Side-chain edits in a minibinder for sporulation initiation phosphotransferase B

The target is sporulation initiation phosphotransferase B.

Target sequence: MKNQLDVIQALRQSRHDWLNIMQLIKGNLALKRYDRIEEIIEQVTQQSICESKISEIQASSVAYFLLTYNWFSNKMKLEIDVAGEVFSLEKEEVRLLRLCEEITEKLTNDCTIENENNLLITFLFTDYDCEVTFDFQGTLTKKEDWHSFLKQWESTVKLVELNERECVLTASFPRN

Starting binder sequence: GKEEKALLRAILEYFLSLWVEQQDIIVGLAKDLTSSEGLKRQLQEAIDGEIAKLRAFDDQIVDNYS

The two are predicted to dock like this:
Amino acid sequence: MKNQLDVIQALRQSRHDWLNIMQLIKGNLALKRYDRIEEIIEQVTQQSICESKISEIQASSVAYFLLTYNWFSNKMKLEIDVAGEVFSLEKEEVRLLRLCEEITEKLTNDCTIENENNLLITFLFTDYDCEVTFDFQGTLTKKEDWHSFLKQWESTVKLVELNERECVLTASFPRN
Amino acid sequence: GKEEKALLRAILEYFLSLWVEQQDIIVGLAKDLTSSEGLKRQLQEAIDGEIAKLRAFDDQIVDNYS
Repeated sequence: MKNQLDVIQALRQSRHDWLNIMQLIKGNLALKRYDRIEEIIEQVTQQSICESKISEIQASSVAYFLLTYNWFSNKMKLEIDVAGEVFSLEKEEVRLLRLCEEITEKLTNDCTIENENNLLITFLFTDYDCEVTFDFQGTLTKKEDWHSFLKQWESTVKLVELNERECVLTASFPRN
Repeated sequence: GKEEKALLRAILEYFLSLWVEQQDIIVGLAKDLTSSEGLKRQLQEAIDGEIAKLRAFDDQIVDNYS
């Protein structure tokens, strides 16, 4: 887990990223590109909604890991999506954190930095569980040890797709 | 013109409010993960400083918009 003092430095980086977005809005306004401005606003708004929902899962270590991941990683971009009515994942916090850390580390180690790599983590909250999907799109150079890696997760994680450009995993965490 | 300048300010104020909400969430999580009152204070001071810088930059962007 990242040192909380590193958050102070990351806040400065986050400010720089937002300054770039503000300049982008100014530029598009000057060019009368209102449809592009609307698209940017929608994207930022949806990200904010997803971040708020993730903060409500009662698993601070997981939320902290996910919401700060992109501040400290440059090999893979992480995106979060949340659907359904959020409930507490407090009882699953340790397992969920370990899963998130191990999968992101494995993907980062196996992907090539010459290509764009994206991981979408989707939380689908149902009446009975939270289904967490890891959907990687990019370029993987090492694929042969994924089955061995996933054996420790056999009862929790299902491998849906694995090829040179895609890795899709699903996991289920019971509602408490 | 004046209309575009007012629109730009409204958009930038909206984005600042979202940025503040996002950073408040992350700082809150960081505070939950530490027992150090000194670190909690450092985190709060850091975000307050960054907010002030962004407000100043927003003002500059709007003021310089032609």

All structures and binding outcomes here are computed predictions, and none has been measured.

The first mutant, L18V, shortens a leucine in the binder's first helix that rests on target Val44. Predicted recognition of the target is intact. Valine still reaches Val44, so a smaller hydrophobic group apparently suffices. The starting design remains the incumbent, the best so far, which only an improvement replaces.

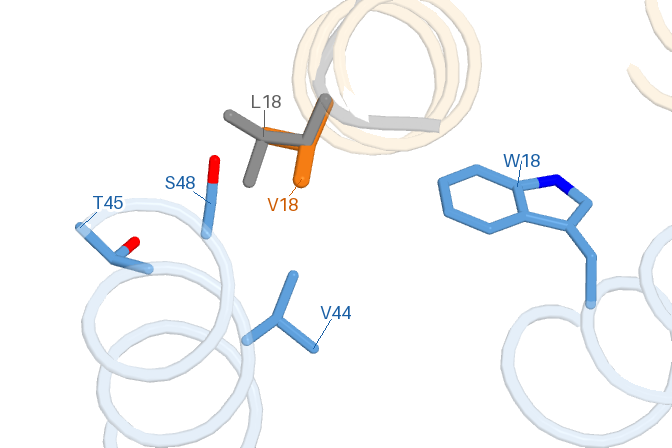
L18V is shown with the old side chain in gray, the new one in orange, and target Trp18, Val44, Thr45 and Ser48 in blue. These views use one predicted model apiece and draw its polar contacts as dashes; the discussion ignores those that don't recur across predictions.

N64D puts a negative charge late in the second helix, where binder Asn64 grazes target Lys26. Mutant and incumbent are predicted to bind about equally. The aspartate also only grazes the lysine, forming no salt bridge.

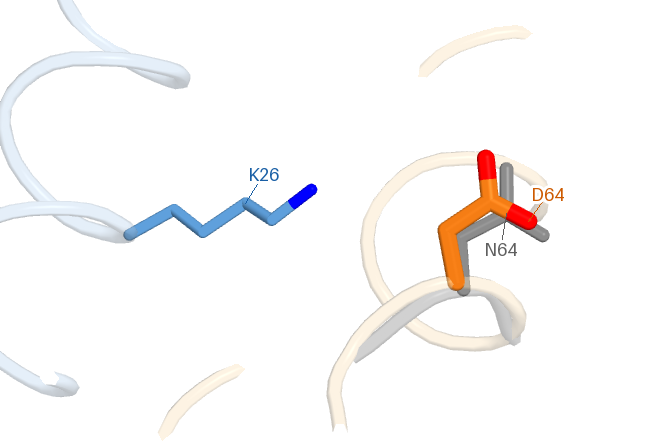
N64D is shown beside target Lys26.

L43W enlarges a second-helix leucine that lies against target Val7. The result is a gain in predicted affinity. Tryptophan covers both Val7 and Ile8 of the target, and its broad ring probably buries more of this hydrophobic patch. This mutant becomes the incumbent.

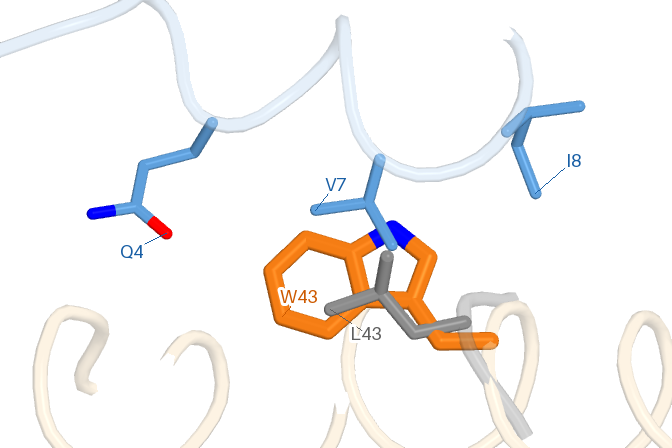
L43W is shown with target Gln4, Val7 and Ile8.

L16F replaces a first-helix leucine that skims target Met22. Modelled engagement persists essentially unchanged. The phenylalanine meets target Trp18 while binder Leu18 loses contact with that ring, so the edit may simply trade one contact for another.

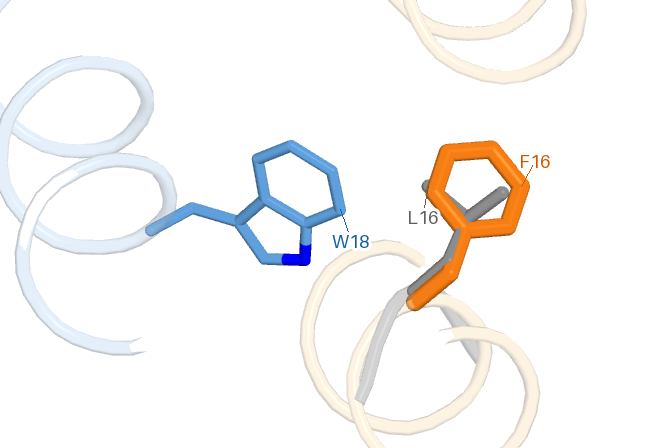
L16F is shown beside target Trp18.

E21R reverses the charge of a first-helix glutamate in marginal contact with target Ser48. The computed verdict is unchanged binding. Arginine makes a hydrogen bond to target Ser52, but such a bond may be worth little when water can satisfy both partners.

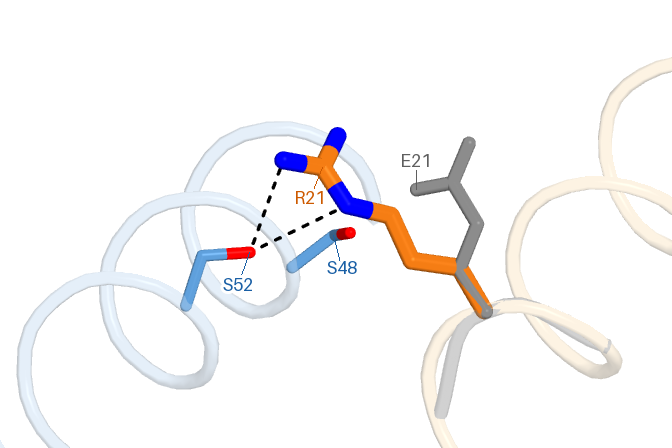
E21R is shown with target Ser48 and Ser52.

The next mutant combines I11Q and K53G. Binder Ile11 sits against target Ile25 and Ile41, while binder Lys53 lies along target Arg15 and near the like charge of Arg12. The pair is neutral for predicted binding. Glutamine only brushes target Ile37 and Ile41, and glycine makes no steady contact. Relief of repulsion might offset the lost packing, or both positions may matter little.

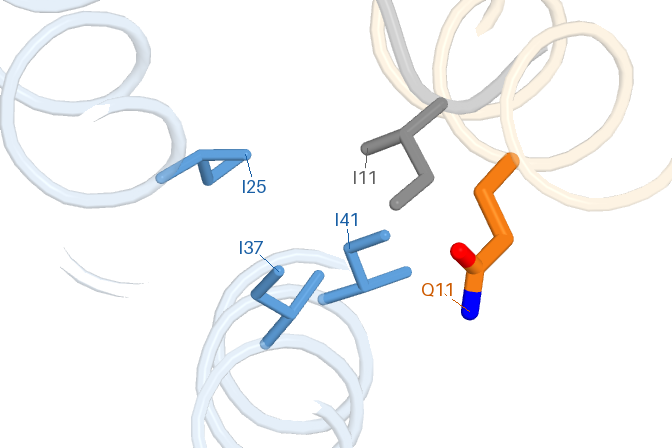
I11Q is shown with target Ile25, Ile37 and Ile41.

I47A and F57E come together in the second helix, where binder Ile47 touches target Leu11 and binder Phe57 touches target Leu19 and Gln23. In this mutant, predicted recognition is better. Alanine keeps the Leu11 contact, and glutamate stays against Leu19 while forming a salt bridge with target Arg15. An acid plausibly suits this arginine-rich stretch, although neither edit is tested alone. Both join L43W in the incumbent.

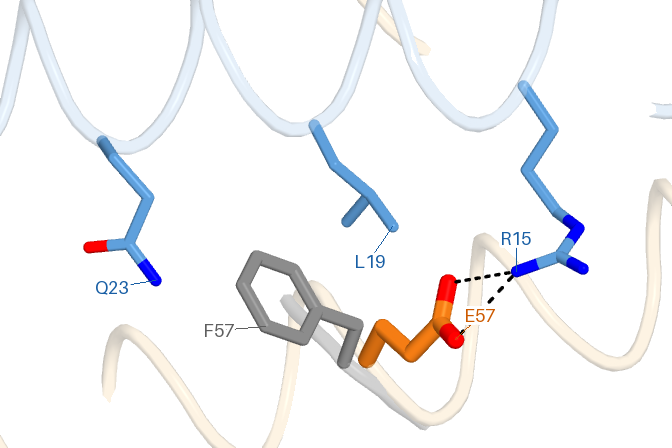
F57E is shown with target Arg15, Leu19 and Gln23.

W19A removes a first-helix indole that hydrogen-bonds to target Ser14 and presses against Ser14, Arg15 and Trp18. The mutant is predicted to bind tighter than the incumbent, and replaces it. Alanine retains only the Trp18 contact, but its neighbours adjust: binder Gln22 gains a hydrogen bond to target Trp18, binder Gln23 exchanges its bond to target Ser14 for one to the Leu11 backbone, and binder Ile26 reaches Leu11. The indole may have kept this part of the helix from settling.

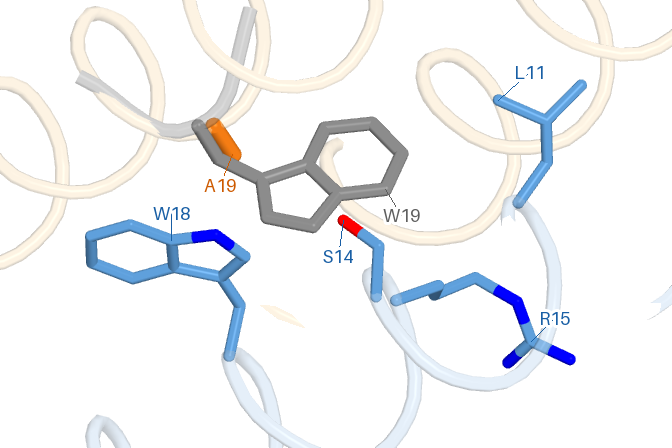
W19A is shown with target Leu11, Ser14, Arg15 and Trp18.

A30V is paired with L39K. Binder Ala30 nestles against target Val7 and Tyr64, whereas binder Leu39 scarcely reaches target Gln4. The result is a large loss of predicted affinity, and the incumbent stays. Valine keeps alanine's partners and adds Gln4, while lysine remains peripheral. Far away, binder Glu4 loses its bonds to target Lys32 and Tyr34. A branched side chain in a tight space could shift the helix, but the lysine may also be responsible.

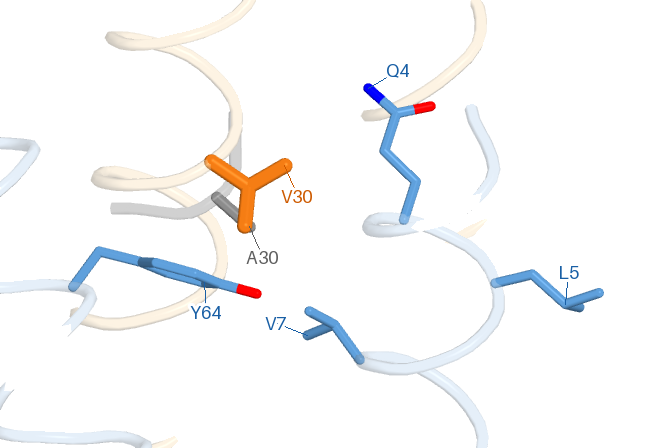
A30V is shown with target Gln4, Leu5, Val7 and Tyr64.

E4L replaces the binder glutamate that touches target Leu29, forms a salt bridge with Lys32 and hydrogen-bonds to Tyr34. Modelled engagement holds steady. Leucine keeps only the Leu29 contact, which suggests that these polar bonds at the edge of the interface are dispensable.

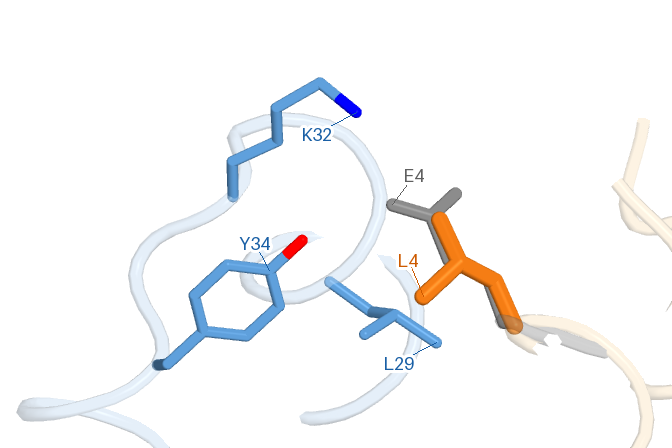
E4L is shown with target Leu29, Lys32 and Tyr34.

Q23L alters a first-helix glutamine that leans on target Leu11 and hydrogen-bonds to its backbone. The predicted verdict is unchanged binding. Leucine cannot make that bond but stays against Leu11, where hydrophobic contact perhaps compensates.

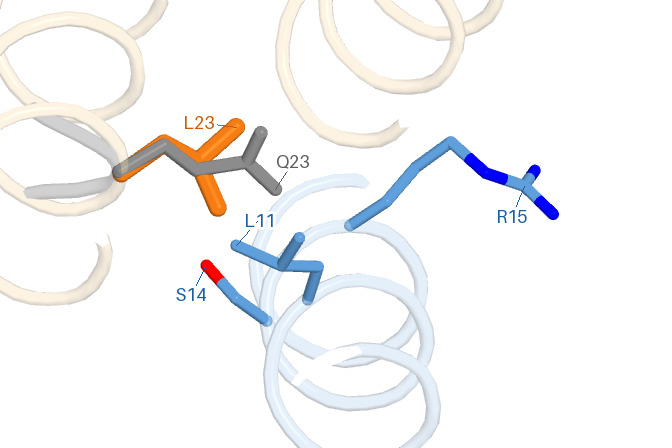
Q23L is shown with target Leu11, Ser14 and Arg15.

W43N puts a small amide in place of the binder tryptophan spanning target Val7 and Ile8. The edit severely hurts predicted binding and is dropped. Asparagine reaches only Val7, and binder Ala30 loses contact with target Tyr64. Leucine and asparagine both miss Ile8 and both rank below tryptophan, supporting the inference that this patch needs broad nonpolar cover.

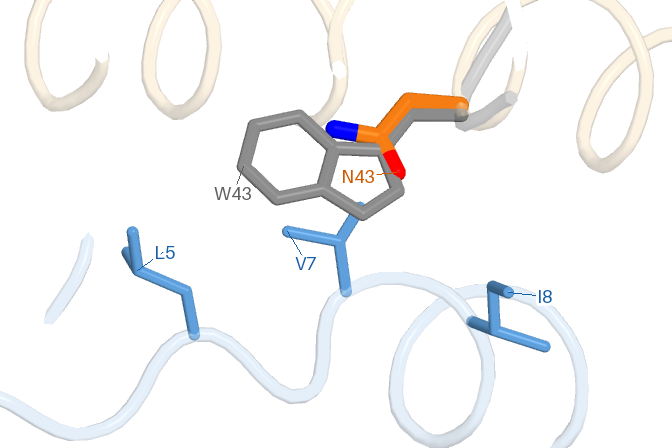
W43N is shown with target Leu5, Val7 and Ile8.

A30F adds an aromatic ring where the binder's methyl group meets target Val7 and Tyr64. Predicted recognition is far poorer, so alanine stays. The mutant cannot be placed reliably on the target, leaving its contacts unknown. Together with the valine-containing mutant, it suggests that there is little spare room here.

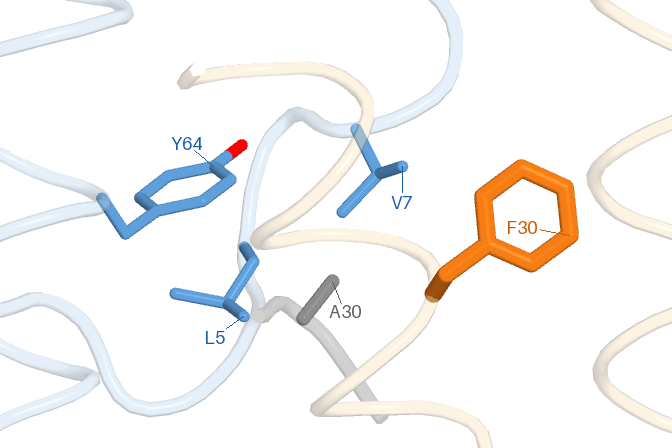
A30F is overlaid on the incumbent's pose, with target Leu5, Val7 and Tyr64.

F15L and D58M edit both helices. Binder Phe15 lies among target Trp18, Ile21, Met22, Ile25, Ile41 and Val44, and binder Asp58 just brushes Met22. Mutant and incumbent are expected to bind about the same. Leucine retains Trp18, Ile21 and Met22, while the new methionine settles against Met22. Its added packing may make up for the lost ring, though the effects cannot be separated.

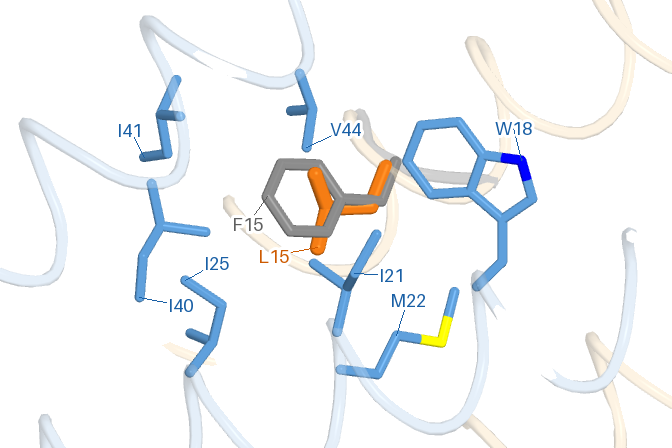
F15L is shown with target Trp18, Ile21, Met22, Ile25, Ile40, Ile41 and Val44.

A46V enlarges a second-helix alanine at the fringe of target Ile8 and Leu11. Predicted affinity is on a par with the incumbent's. Valine makes fuller contact with both, so the contacts do not explain the lack of benefit.

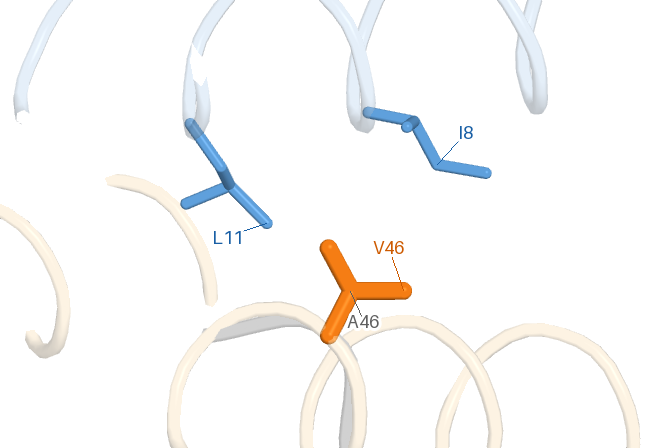
A46V is shown with target Ile8 and Leu11.

A19F returns a ring to the position where binder Ala19 touches target Trp18. Modelled engagement is about the same, and alanine is kept. Phenylalanine reaches target Ser14, Arg15 and Trp18, while binder Leu54 loses its Trp18 contact. Since this ring is tolerated, tryptophan's disadvantage probably comes from its particular size, shape or hydrogen bonding.

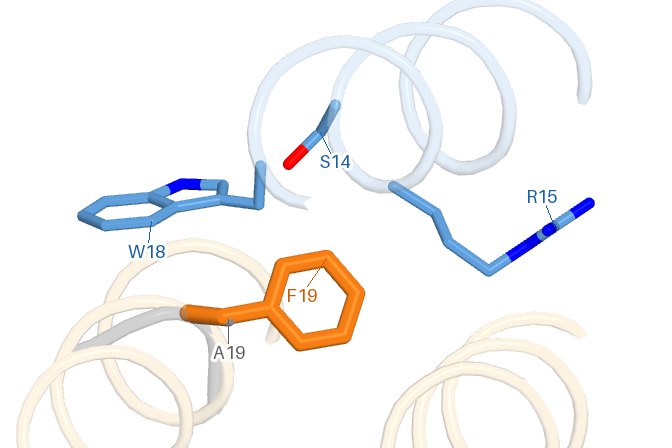
A19F is shown with target Ser14, Arg15 and Trp18.

The best design overall carries W19A, L43W, I47A and F57E. It is predicted to bind far better than the start, with a confidently modelled interface.

Final binder sequence: GKEEKALLRAILEYFLSLAVEQQDIIVGLAKDLTSSEGLKRQWQEAADGEIAKLRAEDDQIVDNYS

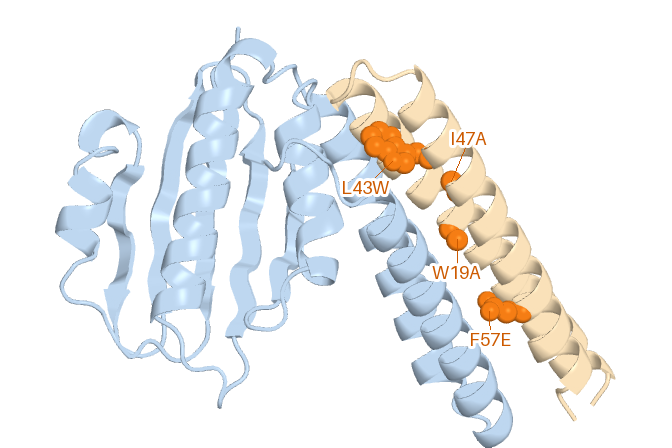
The final complex is shown with the target in pale blue, the binder in pale orange, and side chains that differ from the start as orange spheres.

The predictions favor a binder that lays hydrophobic side chains along the target's helices. Binder Phe15 and Leu18 cover the region around target Trp18 and Val44, binder Leu29 and Leu33 meet target Tyr64, and binder Leu54 and Ile61 flank target Met22, although of these only Phe15 and Leu18 are varied. The clearest preferences are a large aromatic at binder position 43, over target Val7 and Ile8, and a side chain as small as alanine at position 30. Position 19 does well with alanine or phenylalanine. Alanine at 47 and glutamate at 57, the latter facing target Arg15, are favored as a pair.

The predictions argue against bulk at binder position 30, a small polar residue at 43 and tryptophan at 19. Changing the charge at binder positions 4, 21 or 64 makes little difference to predicted binding.